Binder design against a metal-sensing transcriptional repressor from Bacillales

Target sequence: MEKQQIEKESCSVHQVRKSHHSEKIKKNLMNRLNRIEGQVRGVKGLIEKDTYCDDVLNQIASIQSSLNSVGKLLLEHHMKSCVIERFQEGDQEVIDELLTTMHKLMK

Starting minibinder: SIRELREAIRKSEELDGLFQKILEELDQEIAANQAELEAAIAAGDTAKATESAEFQESLKSEREQYAEQQQMLQRFIERKREELRRLQ

Modelled complex:
């Protein structure tokens, strides 16, 4: 079902030629998201117990870090599929695109 | 043009710094998860140990890929510096 968008993305190579790798990437992303779901449920439990504010905020910061981890994994696969070939071809616009994306991710 | 080449090099070096920061963050995540894995094994928590081991494999694979991409960027920077040298 995710294949309808793939035909228009000339840079999205994993889903056309690397179906096994695409499934592994999805599994890794889902596992990281599942860990985050558990962390969110943990925060709900802390709030229900009237846990000290600092402890709840520390856990929220941990969730933010975990979301950044998901973003880094997504970015890595985007670069492998689309960006490195453009580097080797001398496409300097791809550097501007990467800087913009990474600044959004790494604030 | 020489000005455009210098700007491309500067931007690429900034990007290299961001790659380096990502690699450092991944090393911290790998170390933290390794500690969780060892604690789960010591506690006999098989489900947690399995989860942590799979996460470790994913983190290490991600780190390896980012390191390869950084090396390719560094080669790109080197080629641009050589081009600049030839024009000067």
């Amino acid at each position: 079902m995710e294949k309808q968008q793939i035909e228009k993305e000339s840079c999205s190579v994993h889903q056309v030629r690397k179906s096994h790798h695409s499934e592994k990437i999805k599994k890794n992303l889902m596992n990281r998201l599942n860990r985050i779901e558990g962390q969110v449920r943990g925060v709900k439990g802390l709030i229900e117990k009237d846990t000290y504010c600092d402890d709840v905020l520390n856990q929220i910061a941990s969730i933010q870090s975990s979301l950044n981890s998901v973003g880094k994994l997504l970015l890595e696969h985007h670069m492998k599929s689309c960006v490195i070939e453009r580097f080797q071809e001398g496409d300097q616009e791809v550097i501007d695109e990467l800087l913009t994306t990474m600044h959004k991710l790494m604030k | 043009s020489i000005r455009e080449l210098r700007e491309a090099i500067r931007k690429s070096e900034e990007l290299d710094g961001l790659f380096q920061k990502i690699l450092e963050e991944l090393d911290q995540e790998i170390a933290a998860n390794q500690a969780e894995l060892e604690a789960a094994i010591a506690a006999g928590d098989t489900a947690k140990a399995t989860e942590s081991a799979e996460f470790q494999e994913s983190l290490k694979s991600e780190r390896e890929q980012y390191a390869e991409q950084q090396q390719m960027l560094q080669r790109f920077i080197e080629r641009k510096r050589e081009e600049l040298r030839r024009l000067q």

All structures and outcomes here come from computation, and none from measurement.

Problem. Binder R79, on the second helix, only grazes target F87 and Q88. What does R79G do?

Solution. The modelled interaction is about as strong as before. G79 has no lasting contact, and the arginine probably contributes little. The starting design remains the parent, the best design so far, on which the next round builds.

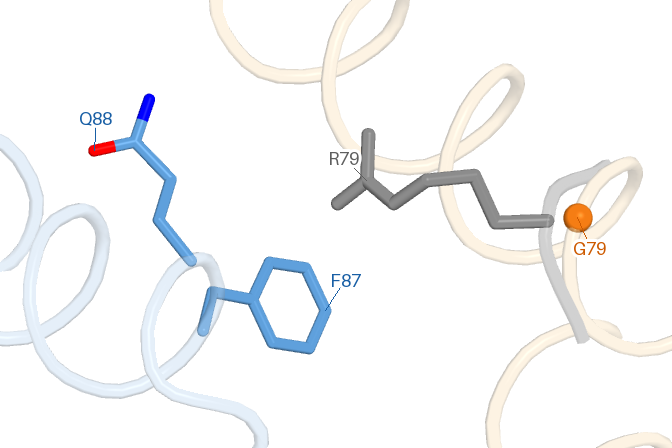
R79G near target F87 and Q88, with the old side chain gray, the new one orange and target residues blue. These views use one predicted model apiece and draw its polar contacts as dashes; the text goes by what most predictions agree on, which may be fewer bonds.

Problem. Binder E29, on the first helix, hydrogen-bonds to target S69 and forms a salt bridge with target K72. How does E29I fare?

Solution. It is predicted to weaken binding and is dropped. I29 just brushes target S65 and S69. A hydrocarbon side chain can make neither of the carboxylate's polar bonds, which likely explains the loss.

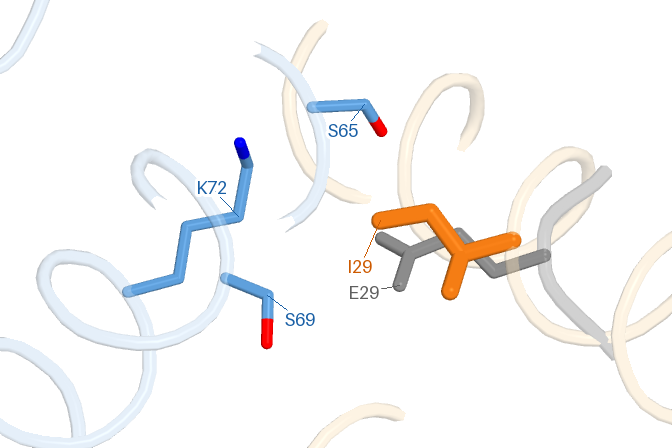
E29I beside target S65, S69 and K72.

Problem. Binder L18 rests against target M102 and M106. Binder Y66 touches target K72, E76 and M79, and hydrogen-bonds to the backbone of the first two. What follows from L18F with Y66F?

Solution. Predicted binding hardly changes, so the parent stays. F18 adds target L99 and H103, while F66 loses the backbone bonds and trades target M79 for L75. A gain and a loss may cancel, but this round cannot separate them.

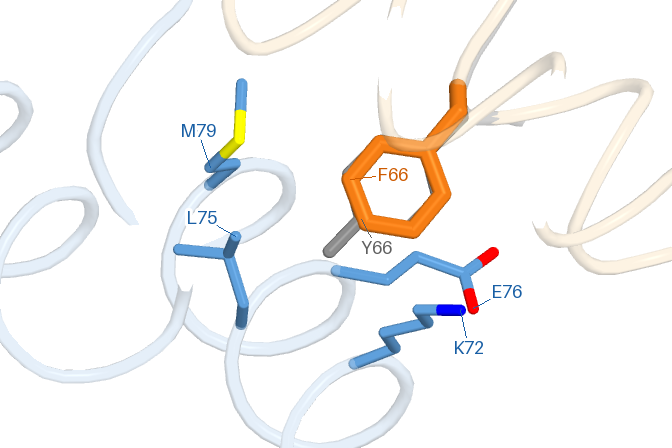
Y66F among target K72, L75, E76 and M79.

Problem. Binder S12 lightly touches target I95, while binder S58 lies against target N28 and hydrogen-bonds to target R32. What about S12G with S58N?

Solution. The modelled interaction gets weaker, and neither is kept. G12 still skims target I95, but N58 loses the hydrogen bond and makes only faint contact. Asparagine may fit poorly, or glycine may loosen the first helix.

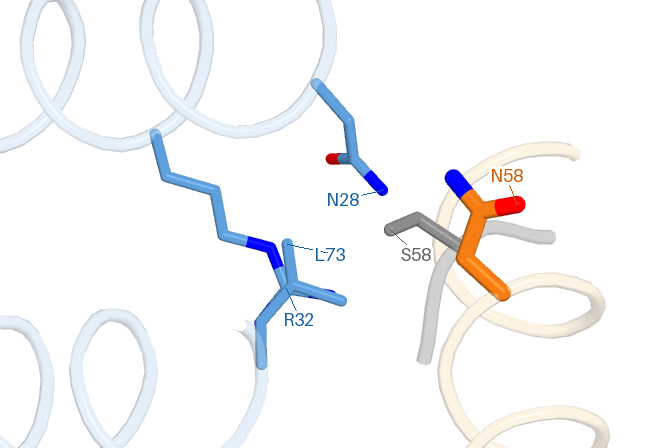
S58N with target N28, R32 and L73.

Problem. Binder E25 forms a salt bridge with target K72, and binder F76 sits against target G90 and I95. What happens with E25Q and F76L?

Solution. Together they are predicted to strengthen binding, and this design becomes the parent. Q25 holds target K72 by a hydrogen bond, L76 keeps only target G90, and binder K80 gains a hydrogen bond to target Q92. The smaller leucine may let this end of the helix settle differently, though neither substitution can be credited alone.

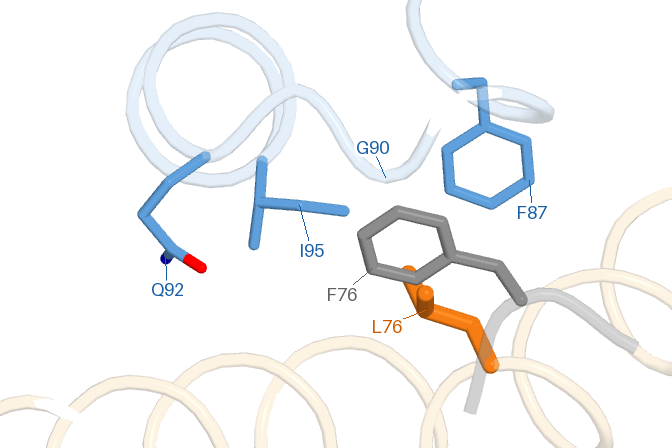
F76L near target F87, G90, Q92 and I95.

Problem. In this parent, binder F19 nestles among target M79, F87 and M102. What is the effect of F19W?

Solution. The modelled interaction gets much weaker, so F19 stays. W19 touches target L75, M79 and M102, and distant contacts disappear: binder E29 with target S69, binder E36 with target R35, and binder F55 with target R32. The larger ring plausibly shifts the binder out of alignment.

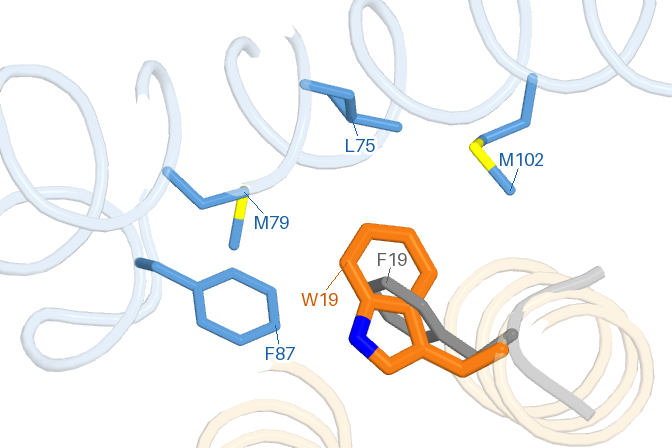
F19W among target L75, M79, F87 and M102.

Problem. Binder Y66 still bonds to the backbone of target K72 and E76. What does Y66F do by itself?

Solution. Alone, it is predicted to weaken binding, and tyrosine is retained. The ring lies against target K72, L75 and E76, but without a hydroxyl it cannot make the backbone bonds, the likely cost. L18F may have masked that cost earlier, although the parent was different.

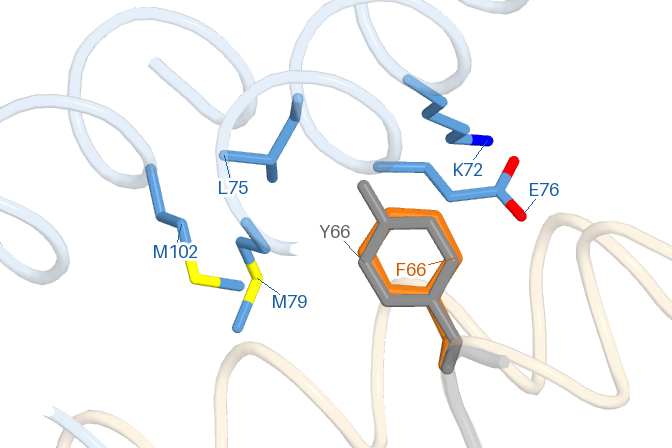
Y66F with target K72, L75, E76, M79 and M102.

Problem. Binder A8, early in the first helix, scarcely reaches target Q92. How does A8I compare?

Solution. Modelled binding is about level, and the parent stands. I8 meets target Q92 more fully, but binder K80 loses its hydrogen bond to that residue, so one contact may simply replace another.

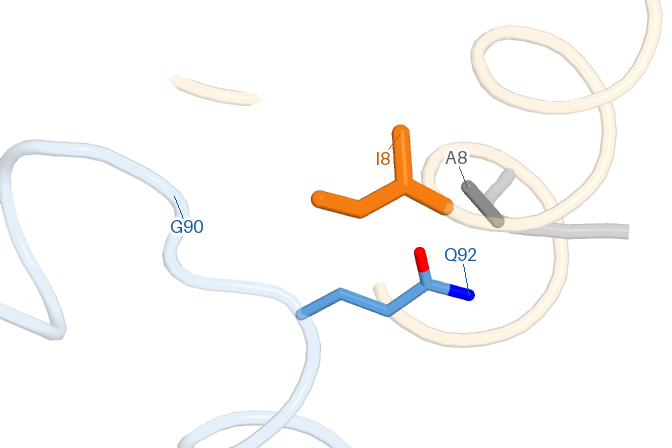
A8I near target G90 and Q92.

Problem. Binder L18 lies against target M102 and M106. What comes of L18M?

Solution. The substitution is predicted to weaken binding greatly and is discarded. The binder adopts another pose, with M18 against target G38 and Q39. These contacts do not explain why so mild a chemical change has so large an effect.

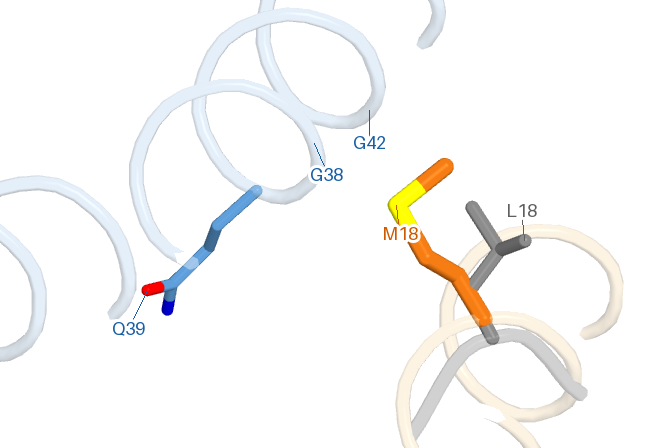
L18M near target G38, Q39 and G42, with the old binder laid onto the new pose.

Problem. Binder K11 makes a salt bridge with target D96 and touches target L99, while binder F55 leans on target R32 and R35. What do K11I and F55H do?

Solution. The modelled interaction gets far weaker, and both are dropped. The binder sits differently, with I11 on target L46 and K49 and H55 on target K24 and N28. Two widely spaced anchors may have been lost, but their shares are unknown.

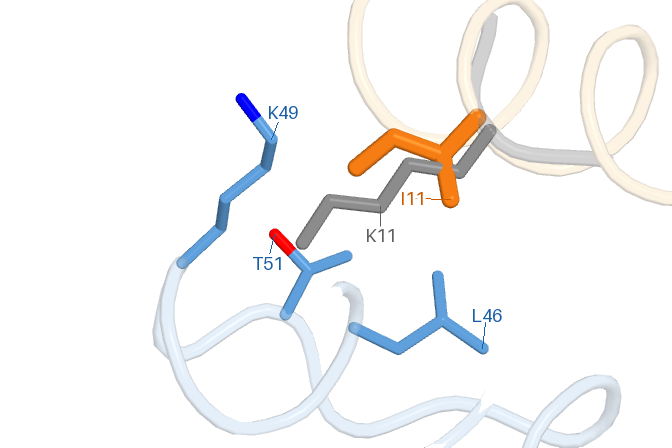
K11I near target L46, K49 and T51, with the old binder superimposed on the new pose.

Problem. Binder L18 meets target M102 and M106, and binder Y66 bonds to the target backbone. What if L18H and Y66Q come together?

Solution. Predicted binding weakens sharply, leaving the parent in place. In a changed pose, H18 has no stable partner and Q66 hydrogen-bonds to target Q39. The original site may depend on the nonpolar surface that one or both substitutions remove.

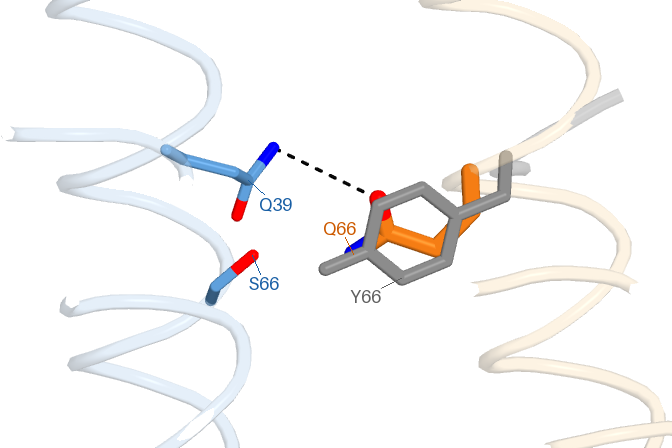
Y66Q near target Q39 and S66, with the old binder overlaid on the new pose.

Problem. Binder Q25 hydrogen-bonds to target K72, and binder Q65 lies along target E76 and K80. How do Q25F and Q65H fare?

Solution. The pair is predicted to weaken binding severely and is rejected. The binder cannot be placed with confidence, so there are no reliable contacts to explain the result.

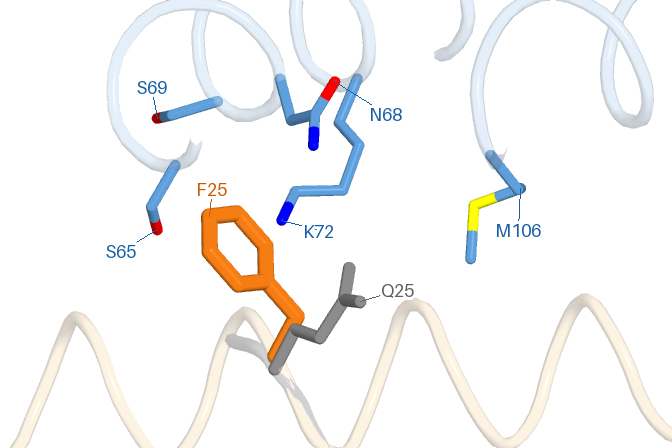
Q25F near target N68, S69 and K72, with the variant laid onto the parent's pose.

Problem. Return to binder L18, beside target M102 and M106. What does L18E do?

Solution. The modelled interaction is about equally strong, and the parent is unchanged. The pose differs, however: E18 touches target G38 and forms a salt bridge with target R41. The charge apparently finds a partner elsewhere, which is no evidence that the methionine patch accepts it.

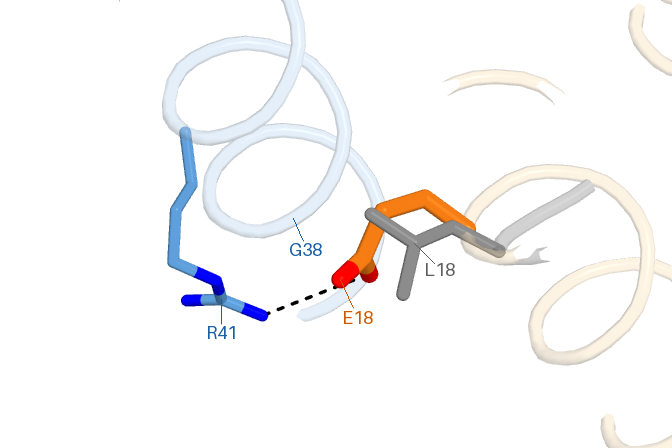
L18E near target G38 and R41, with the old binder placed onto the new pose.

Problem. Binder E51 forms a salt bridge with target R35, and binder M72 contacts target I84, F87 and Q88. What follows from E51T with M72H?

Solution. Little changes in predicted binding, and neither is adopted. T51 only grazes target R35, while H72 touches and hydrogen-bonds to target Q88. Binder K48 also no longer sits near the like charge of target R35, so gains may offset losses.

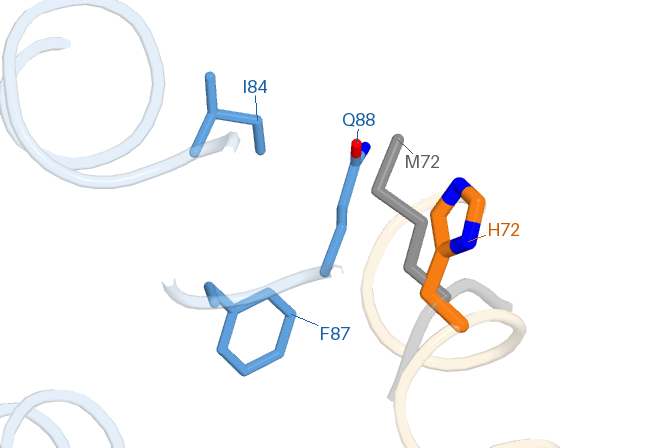
M72H beside target I84, F87 and Q88.

Problem. Binder E29 bonds to target S69 and K72, and binder E51 pairs with target R35. What about E29V with E51R?

Solution. The modelled interaction gets weaker, so both glutamates stay. V29 merely brushes target S65, and R51 holds no steady contact. The result echoes E29I and fits a need for polar bonds at position 29, though arginine near target R35 may also cost something.

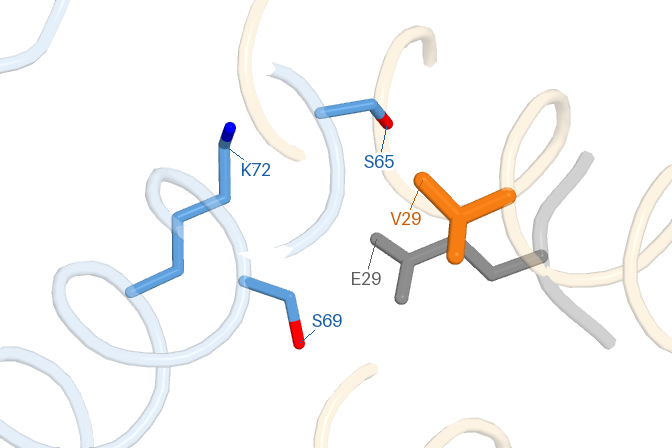
E29V beside target S65, S69 and K72.

Problem. Binder Q65, midway along the second helix, touches target E76 and K80. What is the effect of Q65F?

Solution. It is predicted to strengthen binding and joins the parent. F65 keeps both neighbours and adds target M79 and I84, while binder Y66 picks up target L75. The ring probably covers a hydrophobic patch that glutamine leaves underused.

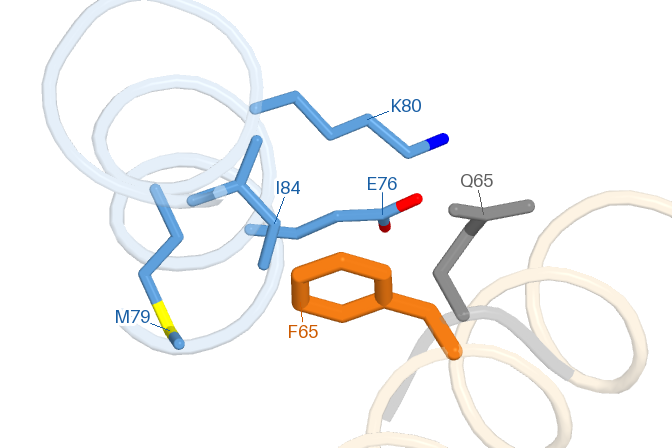
Q65F among target E76, M79, K80 and I84.

Problem. Binder L18 now contacts target M102 and H103, and binder L26 rests on target K72. What do L18F and L26Y do together?

Solution. The modelled interaction gets stronger, and both are carried forward. F18 spans target L99, M102, H103 and M106, while Y26 stays against target K72. The broader coverage by F18 is a plausible reason, but tyrosine lying along the lysine chain could also contribute.

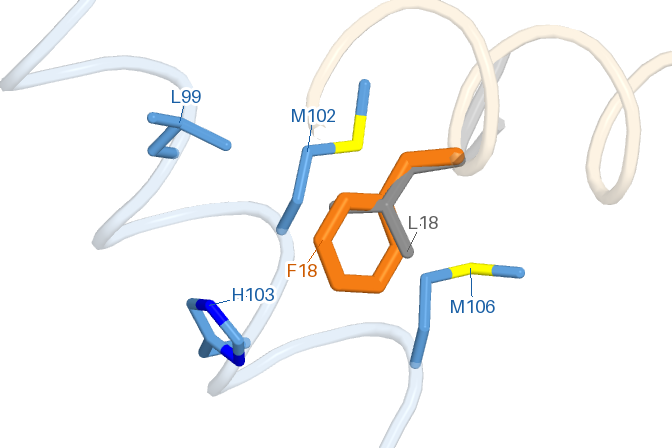
L18F among target L99, M102, H103 and M106.

Problem. Binder E62 forms a salt bridge with target R32, touches target L73 and sits near the like charge of target E76. Binder F65 covers target E76, M79, K80 and I84. What happens with E62K and F65Y?

Solution. Binding is predicted to weaken greatly, and the parent holds. K62 pairs with target E76 instead of R32, binder S58 loses its hydrogen bonds to target N28 and R32, and Y65 loses target I84. The new salt bridge may not repay the disrupted polar network, and the added hydroxyl may suit the nonpolar patch poorly.

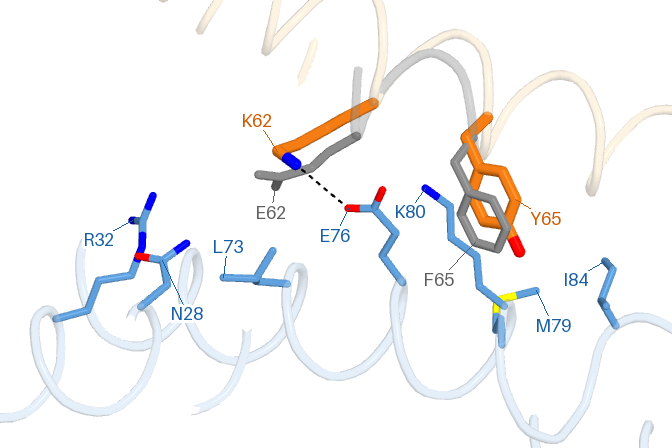
E62K and F65Y with target N28, R32, L73, E76, M79, K80 and I84.

Problem. Binder F65 reaches target M79 and I84, while binder Y66 lies on target L75 and E76 and bonds to the target backbone. How do F65V and Y66L fare?

Solution. The modelled interaction gets much weaker, and both rings are retained. V65 keeps only target E76 and K80, and L66 just skims target M79, without backbone bonds. Hydrophobic character alone seems insufficient without the reach of the rings or the tyrosine hydroxyl.

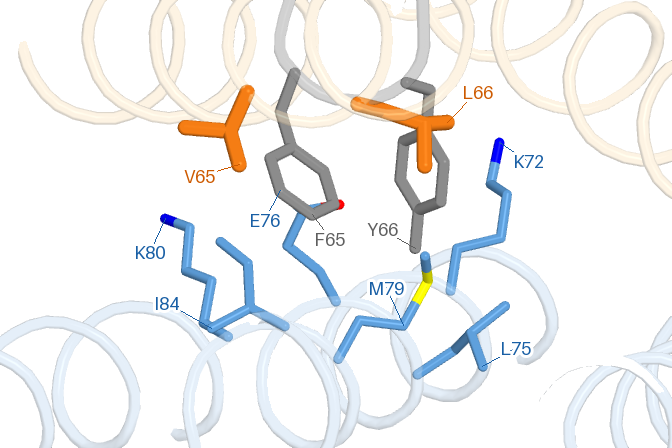
F65V and Y66L with target K72, L75, E76, M79, K80 and I84.

The best design overall carries E25Q, F76L, Q65F, L18F and L26Y. Its modelled interface is confident, and it is predicted to bind far more strongly than the starting design.

Final sequence: SIRELREAIRKSEELDGFFQKILEQYDQEIAANQAELEAAIAAGDTAKATESAEFQESLKSEREFYAEQQQMLQRLIERKREELRRLQ

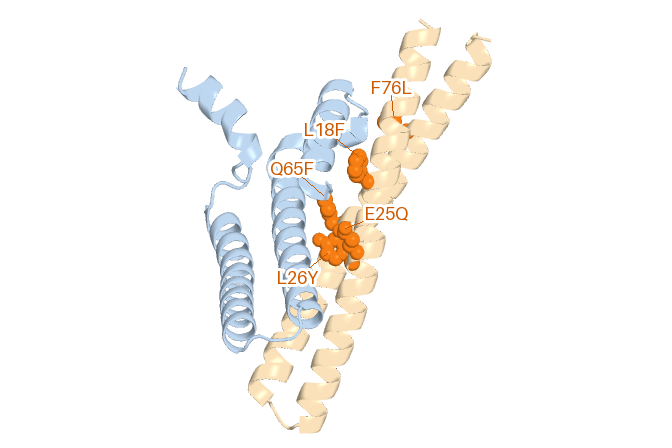
The whole final complex, with the target pale blue, the binder pale orange and side chains that differ from the start as orange spheres.

What, then, does this target want from a binder? On the first helix, the predictions favor nonpolar side chains at binder L15, F18, F19 and I22, gathered around target M102. Size matters, since phenylalanine is much preferred to tryptophan at 19. Position 18 is less clear: phenylalanine helps only in a pair with Y26, and the other replacements there come with a changed pose. Farther along, binder Q25, Y26 and E29 surround target K72, with E29 supplying the negative charge and a hydrogen bond to target S69.

On the second helix, the predictions favor two neighbouring aromatics, each supported by a single substitution: binder F65 over target M79 and I84, and binder Y66 with its hydroxyl available to the target backbone. Paired substitutions suggest, less firmly, keeping the small polar S58 and acidic E62 of the binder opposite target R32, along with binder F55 nearby, L76 by the target's G90 loop, and the first helix's K11 opposite target D96.

The changes to avoid, by these predictions, are branched hydrocarbons at binder position 29, extra bulk at 19, methionine at 18, loss of the hydroxyl at 66, and smaller aliphatic residues at 65 and 66 together. Binder positions 8 and 79 appear more forgiving of the substitutions tried.